# Ranking variants of a minibinder against YjbR

Target, YjbR from Lactobacillaceae: MTIAQLVSTISQGQAITTDQPFNRPGNHNRIIFTAVRHAASKKIFALIYHQDGRLYMDLKADPAVAAELSDALPYITAGRHFDKQHWLTVDVNAVAAPTELIKLAAASYQLTA

Starting minibinder: NRRRDRRQIAAAILAILAATDDQVEETTPIAEAAIAIAERNGDSGYVEILRLLLSVLLELYRRSQQ

Predicted starting complex, target first:
């Protein structure tokens, strides 16, 4: 799954924007982050990036829910780049079904509204 | 027993998350039972996530019928 496909998958007809808030031209060793935001507030609800050849997505979650998901699912861990108590990291291509991405992103979208 | 209730809610979250659009009929009662438990316990965060995940599953089902 490409970043463009992932953005399309999680957008679900919602008004969103994307940007790359930390990118600098010519820096080949940095992680390139794609922020997916509410169009009106500009709040980030998903952060998408490649690291170590794998595609990741960081999403906001209720802390108790984040703890339950990371405990139960091998492709979900505590967030790498935002507050670890309120964000989780998904190994995108390792999810059991693509509709899990839609559901998790919808939860993040609601929490960041 | 709050520990038992939490395990049932967690199992429901995982079930709704894993469910495909052809599993709506068997998943809905599981979700509704967990919502009732979470409401009784005042666990508003669990109520919100359970309702949201179920609503997304139902929307995916509705779209699959078109």
């Amino acid at each position: 799954m490409t970043i463009a496909q992932l953005v399309s998958t999680i957008s679900q007809g919602q008004a969103i924007t994307t940007d790359q808030p930390f990118n600098r031209p010519g820096n080949h060793n940095r992680i390139i982050f794609t922020a997916v935001r509410h169009a009106a507030s500009k709040k980030i609800f998903a952060l998408i990036y490649h690291q170590d050849g794998r595609l990741y997505m960081d999403l906001k979650a209720d802390p108790a829910v984040a703890a339950e998901l990371s405990d139960a699912l091998p492709y979900i861990t505590a967030g790498r780049h935002f507050d670890k108590q309120h964000w989780l990291t998904v190994d995108v291509n390792a999810v059991a079904a693509p509709t899990e991405l839609i559901k998790l992103a919808a939860a993040s979208y609601q929490l960041t509204a | 027993n709050r520990r038992r209730d939490r395990r049932q809610i967690a199992a429901a979250i995982l079930a709704i998350l894993a469910a495909t659009d052809d599993q709506v009929e068997e998943t809905t009662p599981i979700a509704e039972a967990a919502i009732a438990i979470a409401e009784r316990n005042g666990d508003s965060g669990y109520v919100e996530i359970l309702r949201l995940l179920l609503s997304v599953l139902l929307e995916l089902y509705r779209r699959s019928q078109q």

All structures and binding outcomes described here were computed rather than measured.

Trial 1. The starting design served as the first template, or running best. Leu14Ala shortened a leucine in binder helix 1 that rested against the target's Ala72 and Leu73. Binding was expected to decrease. The variant had no reliable pose, and probably suffered because alanine could not cover this nonpolar patch.

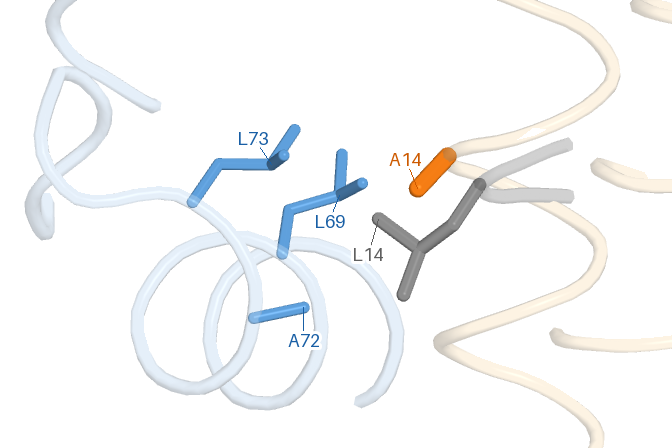
Leu14Ala, with the old side chain in gray, the new one in orange, and target residues Leu69, Ala72 and Leu73 in blue. In every panel, a dashed line is a polar contact in that particular model; the description keeps to bonds found in a majority of the models.

Trial 2. Ala18Asp placed an acid in helix 1, where alanine had grazed the target's Glu100 and Lys103. The variant was predicted to bind far worse. No dependable arrangement emerged, perhaps because the new carboxylate repelled that of Glu100.

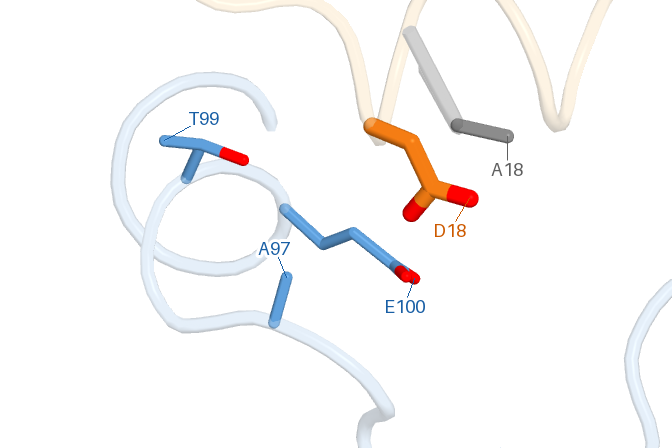
Ala18Asp beside target residues Ala97, Thr99 and Glu100.

Trial 3. Leu53Glu replaced a leucine in binder helix 3 that lay against the target's Lys103. It was flagged for a large predicted loss of affinity, and its binding mode was uncertain. Lysine has a nonpolar stem beneath its charged tip, and burying an acid against that stem was probably costly.

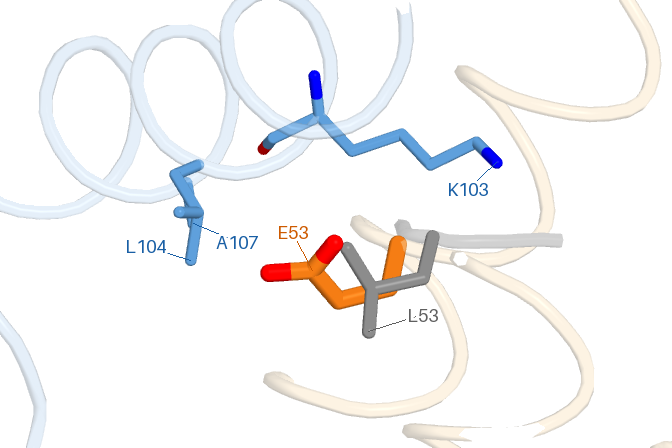
Leu53Glu with target residues Lys103, Leu104 and Ala107.

Trial 4. Leu52Gln put a polar amide in helix 3, where leucine had touched the target's Ala106, Ala107 and Gln110. The modelled interface weakened. The binder could not be placed reliably, but the two alanine side chains would presumably have offered the amide nothing to replace its hydrogen bonds with water.

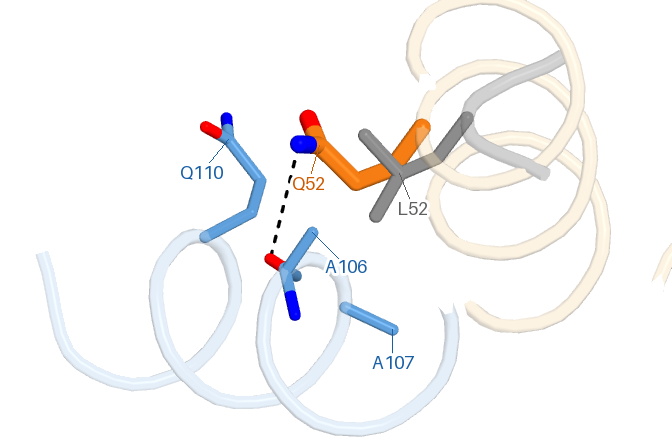
Leu52Gln near target residues Ala106, Ala107 and Gln110.

Trial 5. Leu52Tyr exchanged the same leucine, on the target's Ala106, Ala107 and Gln110, for an aromatic residue. Predicted binding was severely impaired. No clear pose resulted, possibly because the long, rigid ring did not fit so close to the target helix.

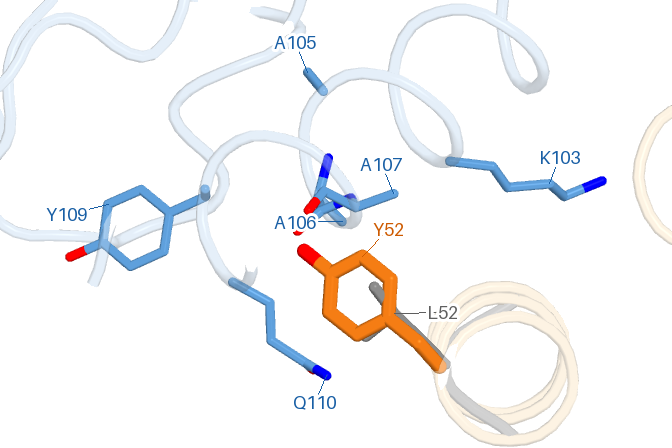
Leu52Tyr with target residues including Ala106, Ala107, Tyr109 and Gln110.

Trial 6. Leu57Trp enlarged another helix 3 residue that leaned on the target's Lys103. Binding was expected to fall below that of the template. The geometry remained unresolved, though the bulky indole may have crowded the lysine.

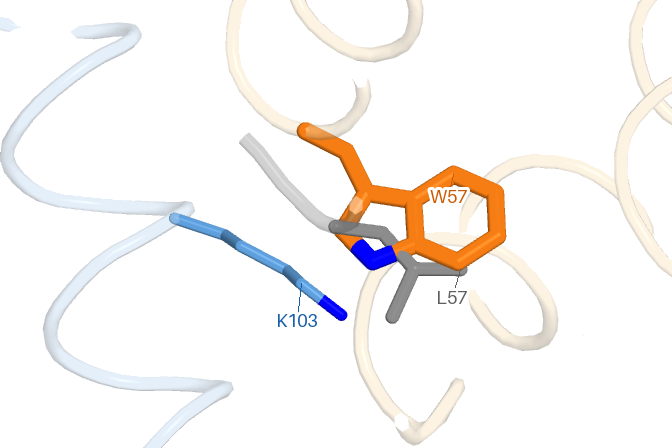
Leu57Trp next to target residue Lys103.

Trial 7. Val56Trp replaced a compact helix 3 side chain that also contacted the target's Lys103. With this mutation, the binder was predicted to bind far worse. It found no convincing placement, suggesting that a space suited to valine could not hold tryptophan.

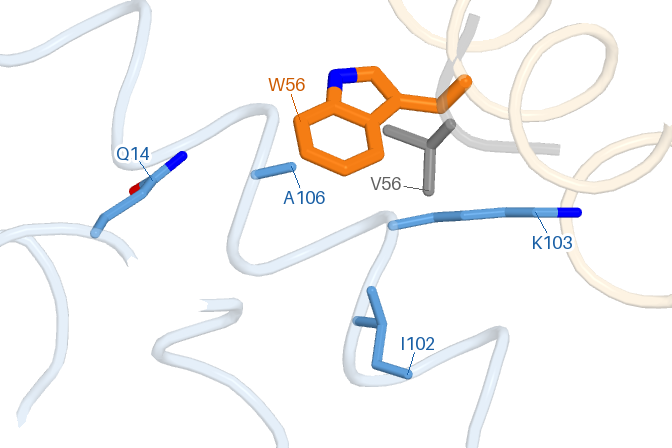
Val56Trp among target residues Gln14, Ile102, Lys103 and Ala106.

Trial 8. Tyr46Ile removed a helix 3 ring that covered the target's Ala64 and Val65. The calculation flagged a loss of affinity and gave no trustworthy pose. Isoleucine kept the nonpolar character but probably lacked the reach and flat face of tyrosine.

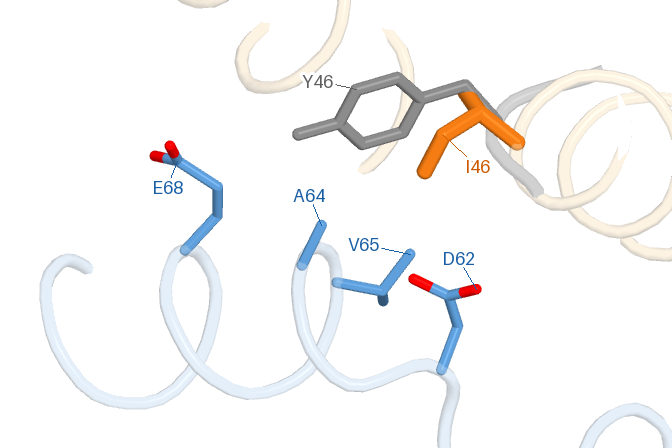
Tyr46Ile with target residues Asp62, Ala64, Val65 and Glu68.

Trial 9. Ile49Thr introduced a smaller, hydroxyl-bearing residue in helix 3, where isoleucine had only brushed the target's Val65 and Ala107. The modelled interface strengthened greatly, and this variant became the template. Thr49 settled against Val65. Elsewhere, binder Leu60 shifted from target Thr99 to Ile102, and binder Leu17 left target Glu100. The threonine may have let the helices seat more comfortably.

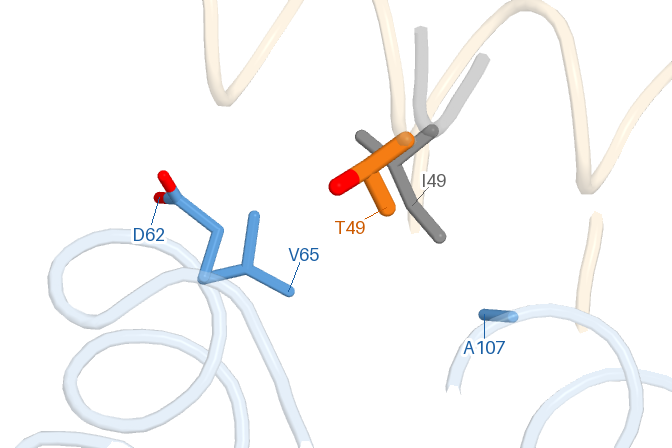
Ile49Thr near target residues Asp62, Val65 and Ala107.

Trial 10. Thr49Val swapped a hydroxyl for a methyl on the residue now touching the target's Val65. Predicted binding was greatly impaired. Val49 reached target Val65, Glu68 and Leu69, but binder Ile13 lost target Val65 and binder Leu60 lost target Ile102. Since valine and threonine are nearly the same size, the hydroxyl seemed to matter, although the contacts did not show how.

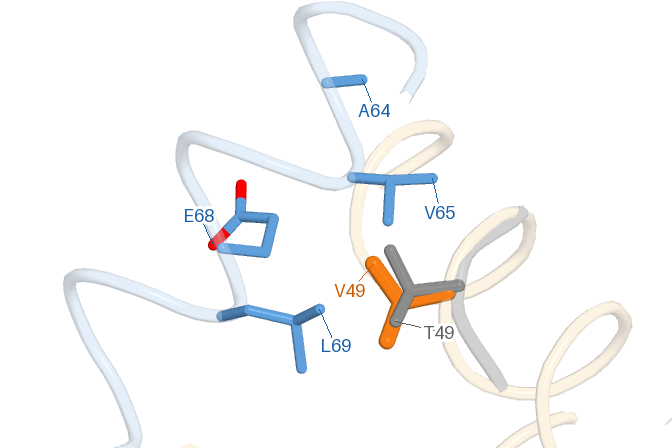
Thr49Val with target residues Ala64, Val65, Glu68 and Leu69.

Trial 11. Leu60Phe put a ring in helix 3 where leucine had met the target's Ile102. Binding was expected to drop sharply. Phe60 touched both Thr99 and Ile102 of the target, but the hydrogen bond from binder Arg63 to target Gln12 disappeared. The added bulk may have disturbed that neighbouring bond.

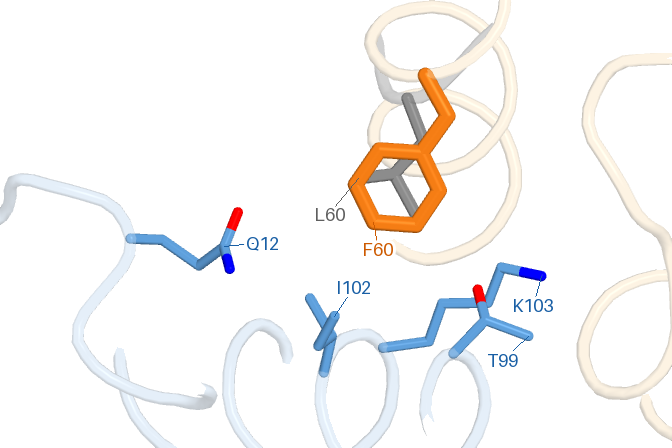
Leu60Phe among target residues Gln12, Thr99, Ile102 and Lys103.

Trial 12. Ile16Lys changed a helix 1 residue whose backbone formed a hydrogen bond with the target's Lys103. The variant was predicted to bind far worse, and its position on the target was unclear. A backbone bond does not explain a side-chain preference, but isoleucine may have supported the binder's own fold.

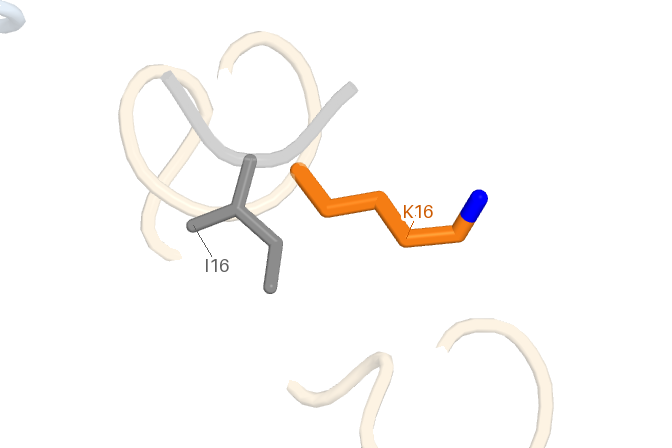
Close-up of Ile16Lys in the binder.

Trial 13. Leu17Asn altered a helix 1 leucine that nestled among the target's Leu69, Lys103 and Leu104, with its backbone hydrogen-bonded to Lys103. A large affinity loss was predicted. No reliable complex formed in the model, probably because a short polar amide was a poor substitute in this largely hydrophobic site.

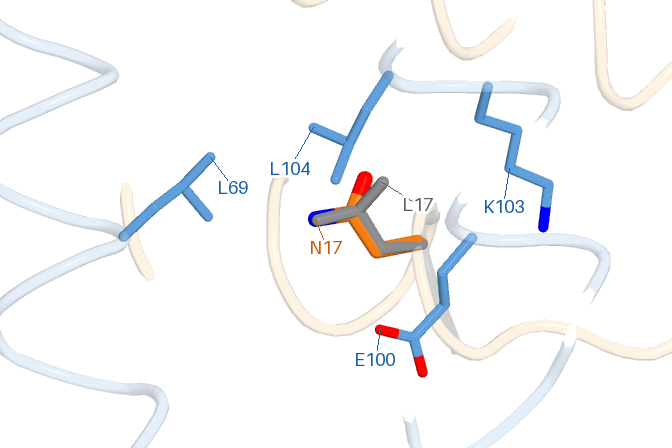
Leu17Asn with target residues Leu69, Glu100, Lys103 and Leu104.

Trial 14. Ala10Lys added a long, positive side chain to helix 1, where alanine had sat against the target's Glu68. The modelled interface strengthened, and the mutation joined the template. Lys10 kept that contact and formed salt bridges with target Glu68 and Asp71. Charge pairing likely explained the gain, though packing also shifted around binder Ile13 and Leu17.

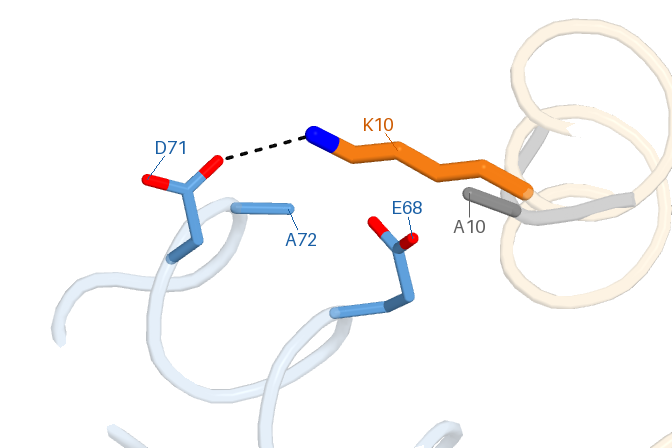
Ala10Lys beside target residues Glu68, Asp71 and Ala72.

Trial 15. Glu48Lys reversed the charge of a helix 3 residue that skimmed the target's Gln110 and Leu111. Predicted binding was roughly preserved, and the template stayed unchanged. Lys48 lay against Leu111 but made no salt bridge, suggesting that charge mattered little at this edge.

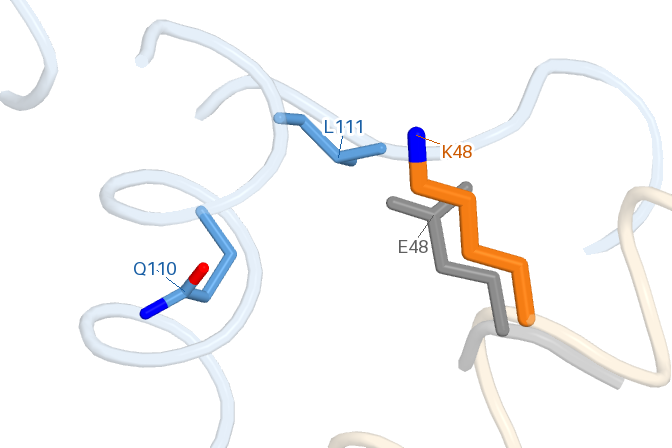
Glu48Lys near target residues Gln110 and Leu111.

Trial 16. Tyr46Ala cut the helix 3 side chain lying over the target's Ala64 and Val65 down to a methyl group. Binding was expected to decrease greatly. Ala46 kept no lasting contact with the target. Together with the isoleucine result, this suggested that the position needed the broad reach of its ring.

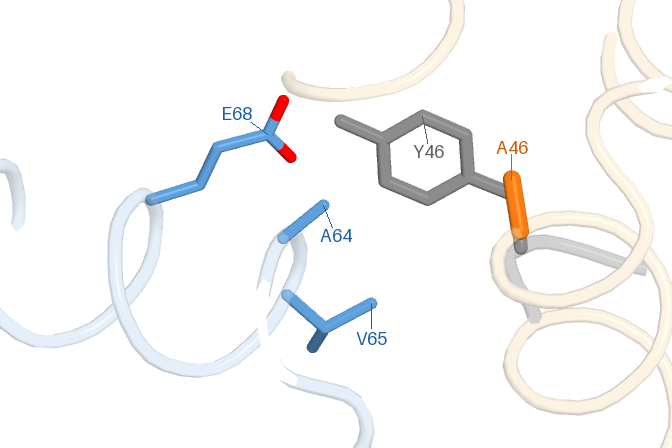
Tyr46Ala with target residues Ala64, Val65 and Glu68.

Trial 17. Lys10Arg exchanged one basic residue for another at the helix 1 position paired with the target's Glu68 and Asp71. The variant was predicted to bind better and became the template. Arg10 retained both salt bridges and also reached target Ala72, while binder Ile13 regained target Val65. Arginine's broad guanidinium group probably spanned the acidic patch more easily.

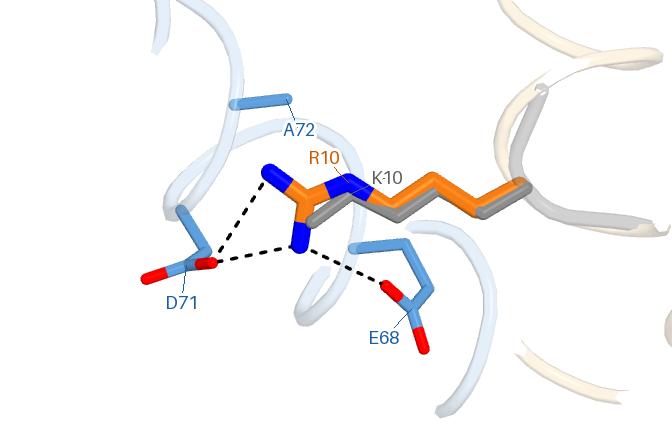
Lys10Arg beside target residues Glu68, Asp71 and Ala72.

Trial 18. Leu53Tyr introduced a ring where the helix 3 leucine met the target's Lys103. It was flagged for a predicted affinity gain and carried forward. Tyr53 still rested on Lys103, while binder Leu57 lost that contact and binder Ile13 lost target Val65. These changes did not explain the gain, though a ring may have covered the lysine's stem better than leucine, without glutamate's buried charge.

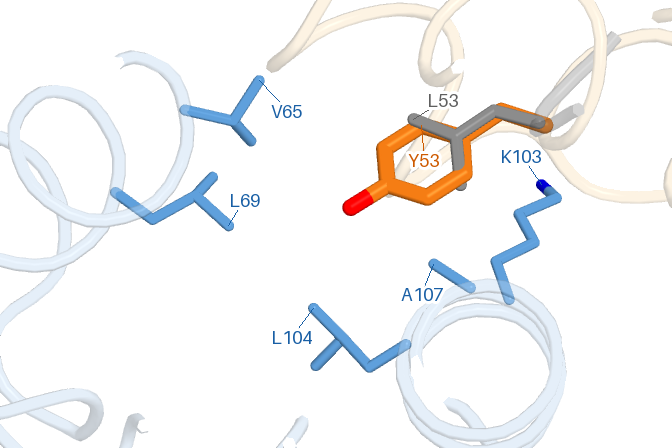
Leu53Tyr among target residues Val65, Leu69, Lys103, Leu104 and Ala107.

Trial 19. Gly45Ala added a methyl group in helix 3, where glycine had lightly touched the target's Asp62 and Val65. The modelled interface weakened greatly. Ala45 only grazed Asp62, and contacts shifted elsewhere: binder Arg10 moved its packing from target Glu68 to Asp71, and binder Ala19 lost a backbone hydrogen bond to target Thr99. Even one methyl may have been enough to tilt the binder.

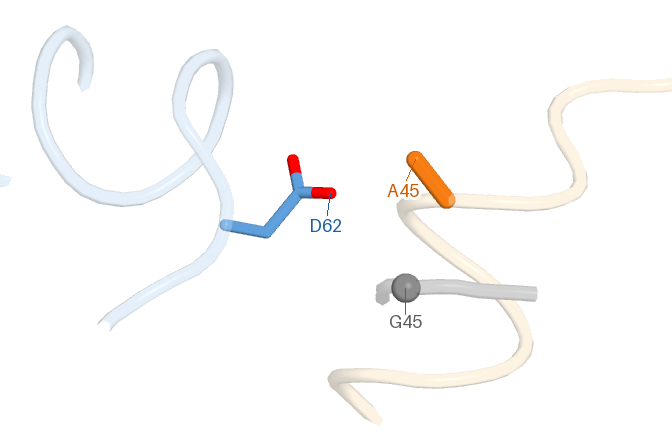
Gly45Ala next to target residue Asp62.

The best design overall came from trial 18. It carried Ala10Arg, Ile49Thr and Leu53Tyr, had a confidently modelled interface, and was predicted to bind far better than the start.

Final minibinder: NRRRDRRQIRAAILAILAATDDQVEETTPIAEAAIAIAERNGDSGYVETLRLYLSVLLELYRRSQQ

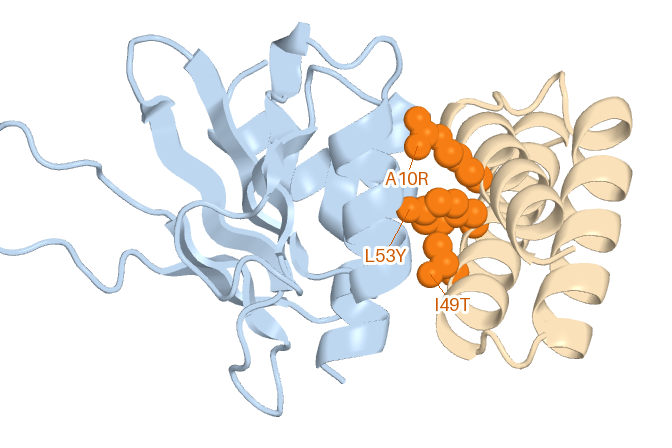
The whole final complex, with the target in pale blue, the binder in pale orange, and side chains that differ from the start as orange spheres.

On binder helix 1, the predictions favored a positive residue at position 10, arginine above lysine, facing the target's Glu68 and Asp71. They also favored keeping leucine at position 14, against target Ala72 and Leu73, and at position 17, against target Lys103 and Leu104. In the final model, the backbone of binder residues 16, 17 and 19 hydrogen-bonded to target Lys103, and binder Arg6 formed a salt bridge with target Glu68.

On binder helix 3, they favored glycine at 45, tyrosine at 46 and threonine at 49 around the target's Val65, and leucine at 52 against target Ala106 and Ala107. Tyrosine at 53 and a compact valine at 56 suited target Lys103, while binder Arg63 supplied a hydrogen bond to target Gln12.

The predictions argued against acids at binder positions 18 and 53, lysine at 16, polar amides at 17 and 52, smaller residues at 14 and 46, and valine or isoleucine at 49. Extra bulk was favored at 10 and 53, but the larger residues tried at 45, 52, 56, 57 and 60 all lowered predicted binding.